The target was a STAS domain-containing protein from Methylophilaceae, and the sequence used may represent a single domain of it. Its binding site was largely helical, with hydrocarbon side chains lying among small polar residues and charged groups.

Target sequence: MQIIQKEDAWHLSGDLVVKNITQVLDASKLLEMPANLQLDFAEVSEVDTSAISLILEFQRRAIQQHTQVIVLNVPDNLLSLMQLYGVETFIVRS

The starting design was a 91-residue helical minibinder that faced the site mainly with its second helix.

Starting sequence: SMVVRKMRKKIKEIKEFQEELLKAFKETKDNDKKHLLGNLIIGNGQKAIGLTKRAIEKYPQYKDELEEILKKAEETAEEFKKKVEEILKKI

A model of the two together, with the target as the first chain:
Amino acid sequence: MQIIQKEDAWHLSGDLVVKNITQVLDASKLLEMPANLQLDFAEVSEVDTSAISLILEFQRRAIQQHTQVIVLNVPDNLLSLMQLYGVETFIVRS
Amino acid sequence: SMVVRKMRKKIKEIKEFQEELLKAFKETKDNDKKHLLGNLIIGNGQKAIGLTKRAIEKYPQYKDELEEILKKAEETAEEFKKKVEEILKKI
Repeated sequence: MQIIQKEDAWHLSGDLVVKNITQVLDASKLLEMPANLQLDFAEVSEVDTSAISLILEFQRRAIQQHTQVIVLNVPDNLLSLMQLYGVETFIVRS
Repeated sequence: SMVVRKMRKKIKEIKEFQEELLKAFKETKDNDKKHLLGNLIIGNGQKAIGLTKRAIEKYPQYKDELEEILKKAEETAEEFKKKVEEILKKI
């Protein structure tokens, strides 16, 4: 499973790329979103722009539930993509 | 030049990807997937703009040609953004 919940964290793993991102989204629908979701990228390998879309969708979902998403352990290549997307300031990181 | 040719190729590839994503975006009935795909389409437009702006900074000797590419990338990004936003506000 590329997304698993442990307490207030969702741990992503493996590749987050266009060919599998909708499967990760579908799996996330089985999880309950905690009030202060920690979205952890520590075990993520490859990313493309779909990883950013996934983060933005989780933020949209969180806003609808009056919760927050904090992204942890962002790899350098994902940070570079966020900068190209112009969304770095909209994504809360720790 | 090789720099300008590589940039045109990259921008063309991004547009083709946006076209594929738009097709999937229109076909899905899952609103969460529509938002995911819509954000991906809009974000790839910003990626094309960002890459071209970085190329202008790195290769000012090709500024005129790269600015033409940037203008087209901005137009393409706006066209896709309008299509996506029109659909998303209905859901």

Each variant was made from, and compared with, the best design so far, called the baseline. All structures and binding effects described here came from computation rather than measurement.

## Variant 1: Q46L

Binder Gln46, in helix 2, rested against target Tyr85. The Q46L variant was predicted to bind more weakly than the baseline and was dropped. It could not be placed reliably on the target, so no contacts explained why leucine, normally a reasonable neighbour for an aromatic ring, fared poorly in this background.

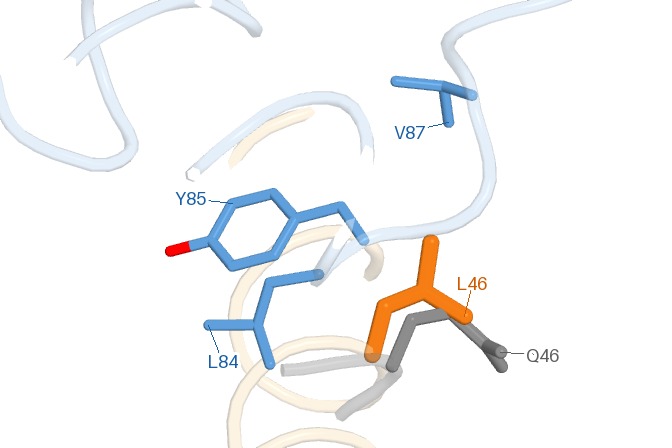
Q46L beside target Leu84, Tyr85 and Val87, with the old side chain in gray, the new one in orange and target residues in blue. Only one of the repeated predictions is pictured each time, with dashes for its possible hydrogen bonds; the text follows the consensus of the predictions, so the two can differ.

## Variant 2: L36V

Leu36, in helix 2, lay against target Thr22, Leu25, Ser53 and Leu54 and shared a backbone hydrogen bond with Ser53. The L36V mutation compromised predicted affinity and was rejected. No dependable binding mode emerged. Valine is shorter and less suited to helices, and it may have failed to reach the target leucines.

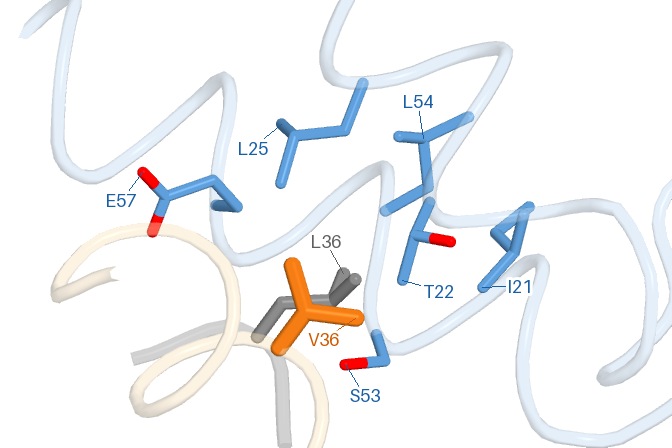
L36V with target Thr22, Leu25, Ser53 and Leu54.

## Variant 3: L40N

One turn further along, Leu40 covered target Thr49, Ser50 and Ser53, also with a backbone hydrogen bond to Ser53. L40N weakened modelled binding and was set aside. The arrangement of the complex became uncertain. Although these target residues carry hydroxyl groups, a polar amide was probably a poor substitute for leucine's close nonpolar fit.

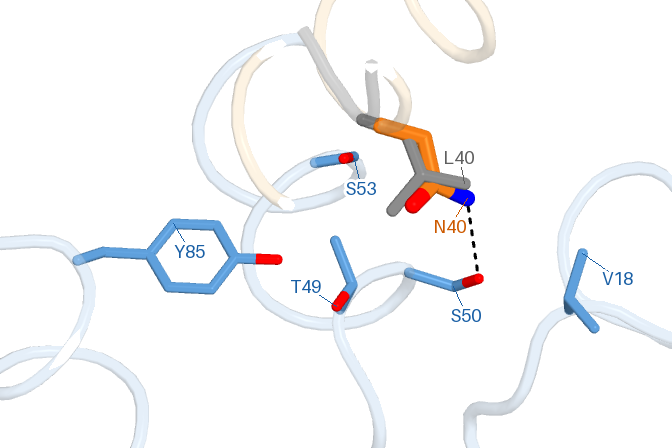
L40N with target Thr49, Ser50 and Ser53.

## Variant 4: D32L/H35N

Near the start of helix 2, Asp32 formed salt bridges with target Lys29 and Arg60, despite the like charge of nearby Glu57, while His35 leaned on Arg60. Computed binding of D32L/H35N fell below the baseline, which was retained. No trustworthy complex was obtained. Leucine cannot form salt bridges, a plausible cost, but the effect of losing histidine could not be separated from it.

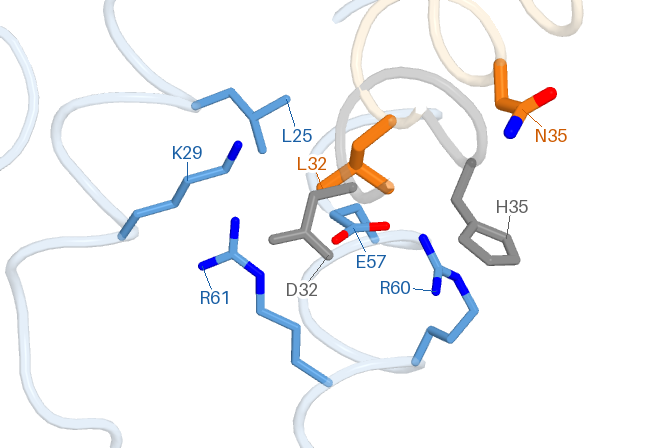
D32L/H35N near target Lys29, Glu57 and Arg60.

## Variant 5: L40A

L40A trimmed the leucine covering target Thr49, Ser50 and Ser53 to a methyl group. The mutation lowered predicted affinity and was discarded. Again the binder's placement was unresolved. Together with L40N, this suggested that the position needed hydrocarbon bulk, since a small nonpolar residue did not suffice.

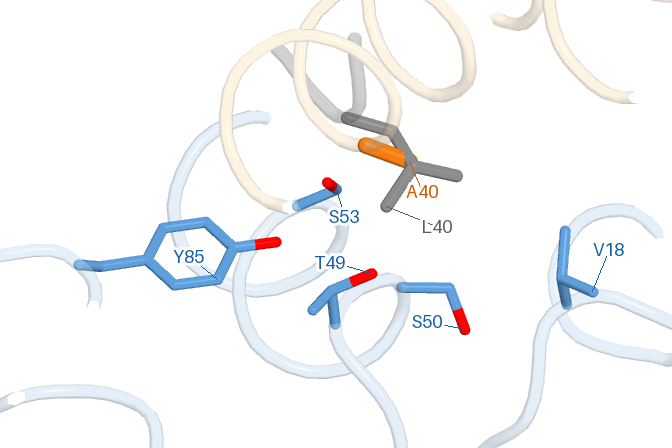
L40A with target Thr49, Ser50 and Ser53.

## Variant 6: F17V/Q46N

Phe17, in helix 1, touched target Val18 in a loop, and Gln46 touched target Tyr85. F17V/Q46N left modelled binding essentially unchanged, and the baseline stood. Val17 had no persistent target contact, whereas Asn46 still reached Tyr85. The Val18 contact therefore seemed dispensable, unless the mutations offset each other.

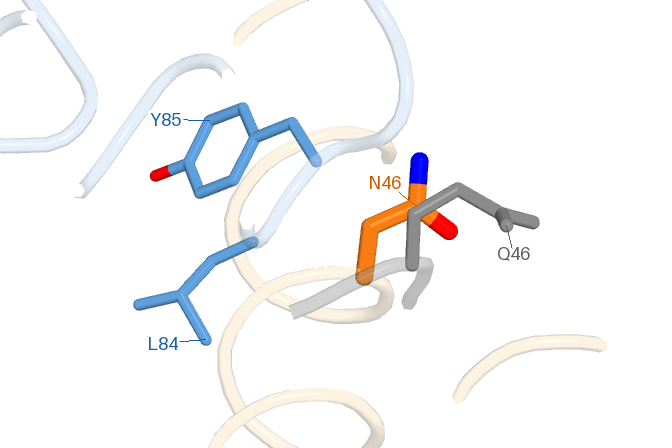
Q46N beside target Leu84 and Tyr85.

## Variant 7: L36M

L36M placed a flexible, unbranched side chain where leucine had met target Thr22, Leu25, Ser53 and Leu54. The variant's predicted binding was weaker than the baseline's, and it was not kept. No well-defined complex resulted. Because methionine and valine are both hydrophobic, leucine's particular shape appeared to matter here.

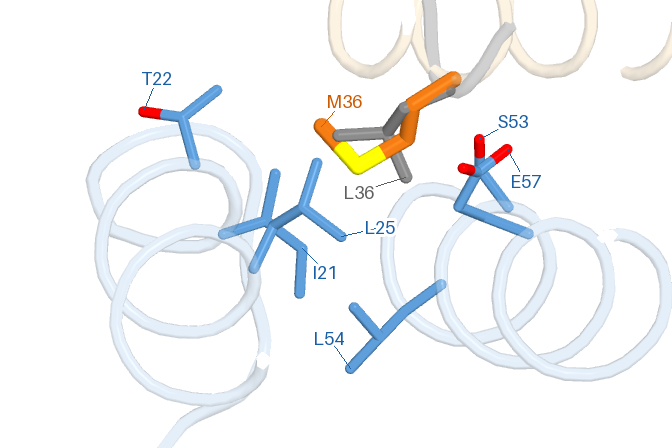
L36M with target Thr22, Leu25, Ser53 and Leu54.

## Variant 8: L21I/R54M

Leu21, in helix 1, only grazed target Val18, while Arg54, in helix 2, lay against target Leu84. L21I/R54M boosted predicted affinity and became the baseline. Ile21 remained marginal to Val18, Met54 only brushed Leu84, and binder Leu36 lost contact with target Thr22. These contacts did not account for the gain. Removing a charge beside Leu84 or altering the binder's own packing might have helped, but neither mutation was tested alone.

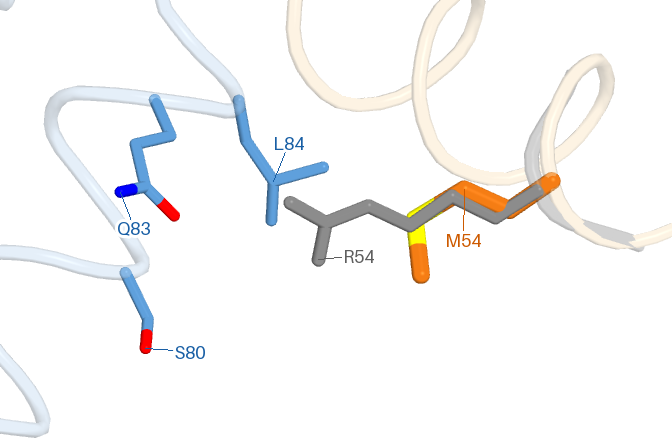
R54M near target Ser80, Gln83 and Leu84.

## Variant 9: F17L/H35Y/L40V/N44A

Binder Phe17 touched target Val18, His35 touched Arg60, Leu40 covered Thr49 and Ser50, and Asn44, in helix 2, hydrogen-bonded to Thr49. F17L/H35Y/L40V/N44A weakened computed binding and was rejected.

Tyr35 kept the Arg60 contact, but Leu17 left Val18, Val40 lost Thr49, and Ala44 merely skimmed Thr49 and Tyr85. Elsewhere, binder Ile21, Leu36 and Lys47 gained target Val18, Thr22 and Leu81, respectively, while Leu36 lost its hydrogen bond and Gln46 left Tyr85. Poorer coverage of Thr49 was one possible cause among several.

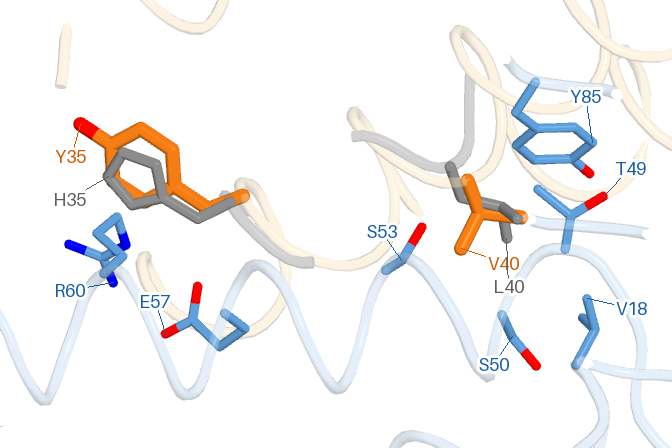
L40V and H35Y with target Thr49, Ser50, Ser53 and Arg60.

## Variant 10: G43L

Gly43, midway along helix 2, had no side chain and made only glancing contact with target Tyr85. The G43L variant was predicted to bind far more strongly than the baseline and replaced it.

Leu43 nestled among target Thr49, Ile52, Ser53, Leu56, Tyr85 and Val87. Binder Leu36, Lys47 and Met54 also regained Thr22, Tyr85 and Leu84, respectively, although Asn44 lost its hydrogen bond to Thr49. The gain belonged to this single mutation, which most likely filled a vacant, largely hydrophobic pocket. Leucine may also have steadied the helix, since it favors that conformation much more than glycine does.

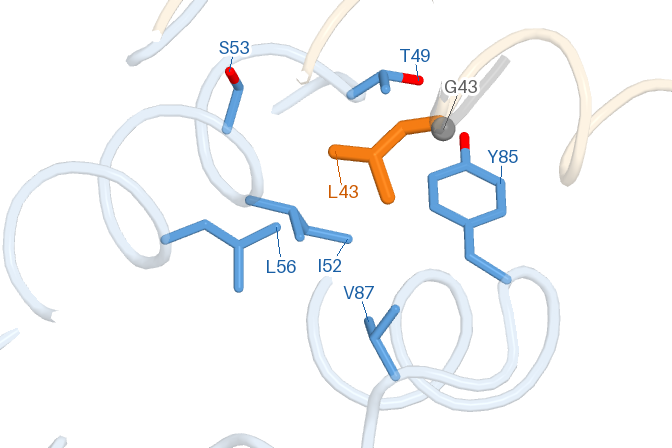
G43L among target Thr49, Ile52, Ser53, Leu56, Tyr85 and Val87.

## Variant 11: K33H/H35Q/L43F/Q46F

Lys33, early in helix 2, formed a salt bridge with target Asp26. His35 met target Arg60, Leu43 occupied the pocket, and Gln46 met Tyr85. K33H/H35Q/L43F/Q46F severely compromised predicted affinity and was dropped. The binder had no reliable placement. Neighbouring phenylalanines may have crowded the pocket and its rim, and mostly neutral histidine would pair poorly with Asp26, but no single cause was isolated.

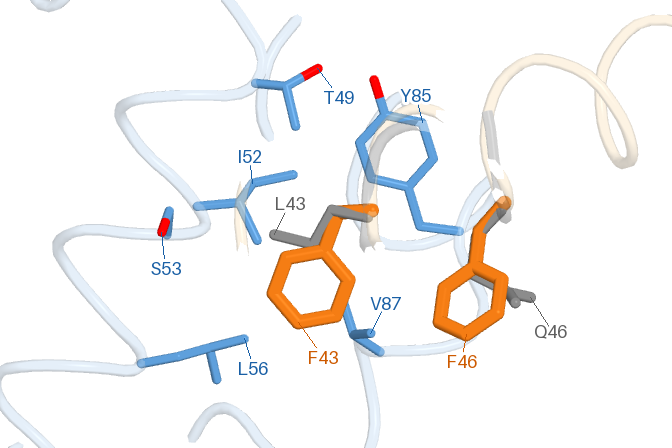
L43F and Q46F near target Ile52, Leu56, Tyr85 and Val87.

## Variant 12: L36F/N39A

Leu36 contacted target Thr22, Leu25, Ser53 and Leu54, while Asn39, in helix 2, lightly touched target Ser53, Leu56 and Glu57. L36F/N39A weakened modelled binding and was not adopted.

Phe36 exchanged Thr22 for target Ile21, and Ala39 only grazed Ser53. Binder Leu40 gained Ser53, but Asp32 lost its salt bridge to target Lys29. The larger ring may have shifted this end of the helix, consistent with a preference for leucine at position 36, although N39A could also have contributed.

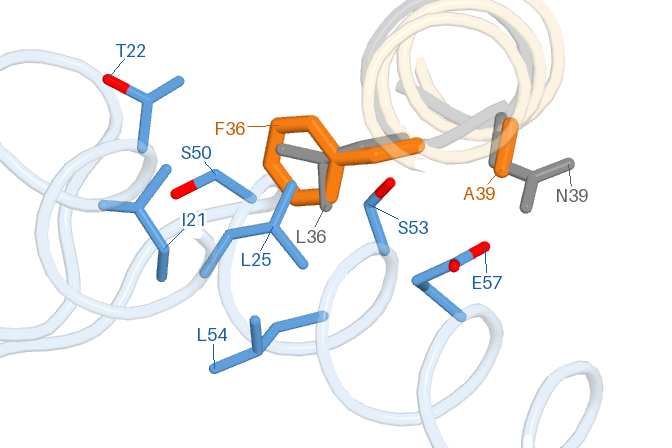
L36F and N39A with target Ile21, Leu25, Ser53 and Leu54.

## Variant 13: N39A/Q46L/G50A/T76D

Asn39 sat loosely by target Ser53, Leu56 and Glu57, Gln46 touched Tyr85, and Gly50, in helix 2, skimmed Leu84. Thr76, in helix 3, had no lasting target contact. Predicted binding of N39A/Q46L/G50A/T76D exceeded the baseline, and all these mutations were carried forward.

Ala39 settled against Ser53, Leu46 against Tyr85 and Ala50 against Leu84, while Asp76 stayed out of the interface. Binder Leu36 and Leu40 lost their backbone hydrogen bonds to Ser53, and Leu51 left Leu84. Compact, helix-favoring alanines may have allowed a closer nonpolar fit, though credit could not be divided. Q46L had been unfavorable alone in the starting design, so either its effect depended on context, perhaps on Leu43, or its companions outweighed it.

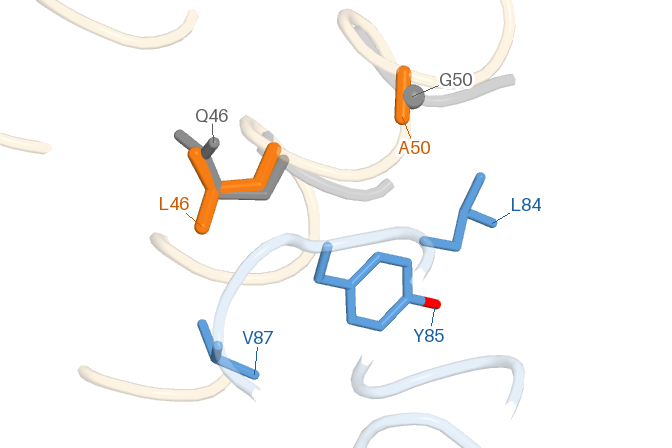
Q46L and G50A beside target Leu84, Tyr85 and Val87.

## Variant 14: L40Y/L46Y

Leu40 covered target Thr49 and Ser50, and Leu46 lay against Tyr85. L40Y/L46Y sharply reduced computed affinity and was rejected. Both tyrosines kept those contacts, with Tyr40 adding target Val18 and Tyr46 adding Val87. Broader contact thus did not explain the result. The rings may have fitted awkwardly or buried their hydroxyl groups without partners.

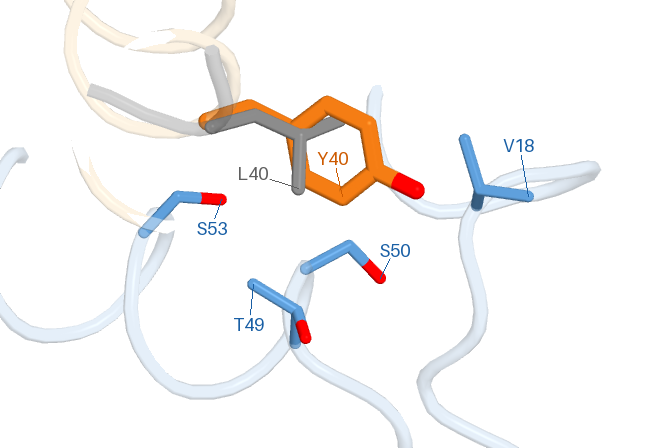
L40Y with target Val18, Thr49, Ser50 and Ser53.

## Variant 15: D32K/K47W

Asp32 bridged target Lys29 and Arg60, and Lys47, in helix 2, lay along target Tyr85. D32K/K47W greatly weakened predicted binding and was discarded. No credible binding mode was found. Lys32 would be expected to repel both former partners, and tryptophan may have been too bulky beside Tyr85. Either change could have been responsible.

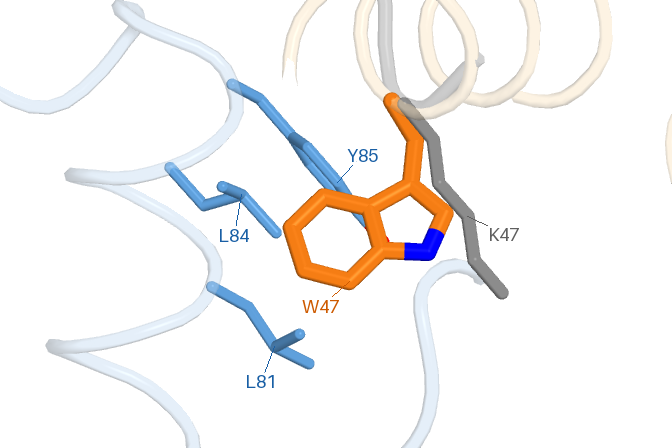
K47W near target Leu81, Leu84 and Tyr85, with the variant overlaid on the earlier design's pose.

## Variant 16: D32I/L43I

Asp32 again paired with target Lys29 and Arg60, while Leu43 contacted target Thr49, Ile52, Ser53, Leu56 and Val87. The D32I/L43I variant was predicted to bind far more weakly than the baseline, which remained in place.

Ile32 touched target Leu25, Lys29 and Glu57 but formed no salt bridges, and Ile43 stayed in the pocket, exchanging Val87 for Tyr85. Binder Lys33 gained Thr22 but lost its salt bridge to Asp26, Leu40 gained Ser53, and Leu46 left Tyr85. Lost charge pairing and isoleucine's different branching were both plausible causes.

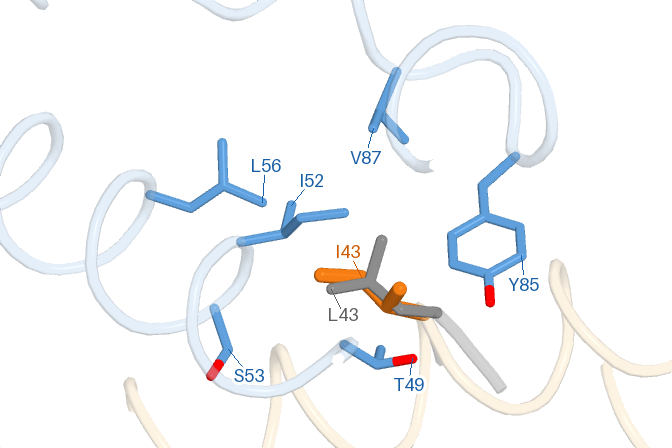
L43I among target Thr49, Ile52, Ser53, Leu56, Tyr85 and Val87.

## What the predictions favored

The best design was variant 13, which combined L21I/N39A/G43L/Q46L/G50A/R54M/T76D. It had a confidently modelled interface and was predicted to bind far better than the starting design.

Final sequence: SMVVRKMRKKIKEIKEFQEEILKAFKETKDNDKKHLLGALIILNGLKAIALTKMAIEKYPQYKDELEEILKKAEEDAEEFKKKVEEILKKI

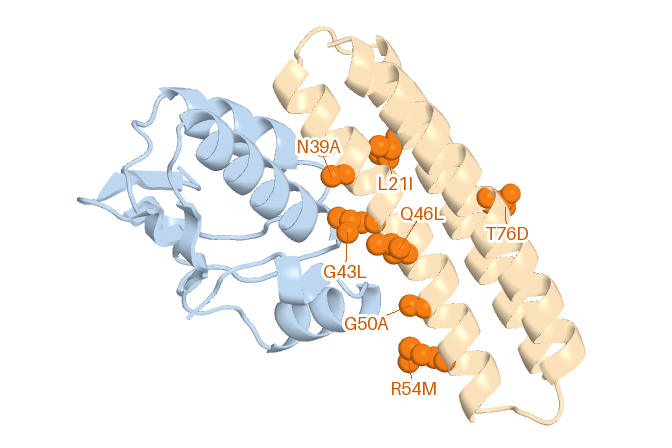
The final complex, with the target in pale blue, the binder in pale orange and side chains that differ from the start as orange spheres.

The predictions favored a stripe of leucines along binder helix 2. Leu43, in the pocket lined by target Ile52, Leu56 and Val87, gave the clearest gain. Leu36 against target Leu25 and Leu54, and Leu40 over Thr49 and Ser50, were not improved upon by any replacement tried. Alanines at binder positions 39 and 50, facing Ser53 and Leu84, and Leu46 beside Tyr85 were supported only as part of a group, while Lys47 also lay against Tyr85.

At the charged end of the site, the models favored keeping binder Asp32 opposite target Lys29 and Arg60, and Lys33 opposite Asp26, although neither was mutated alone. They argued against shortening or reshaping the central leucines, removing those charge pairs, or adding aromatic residues along the contact helix, since every variant that did so had weaker predicted binding.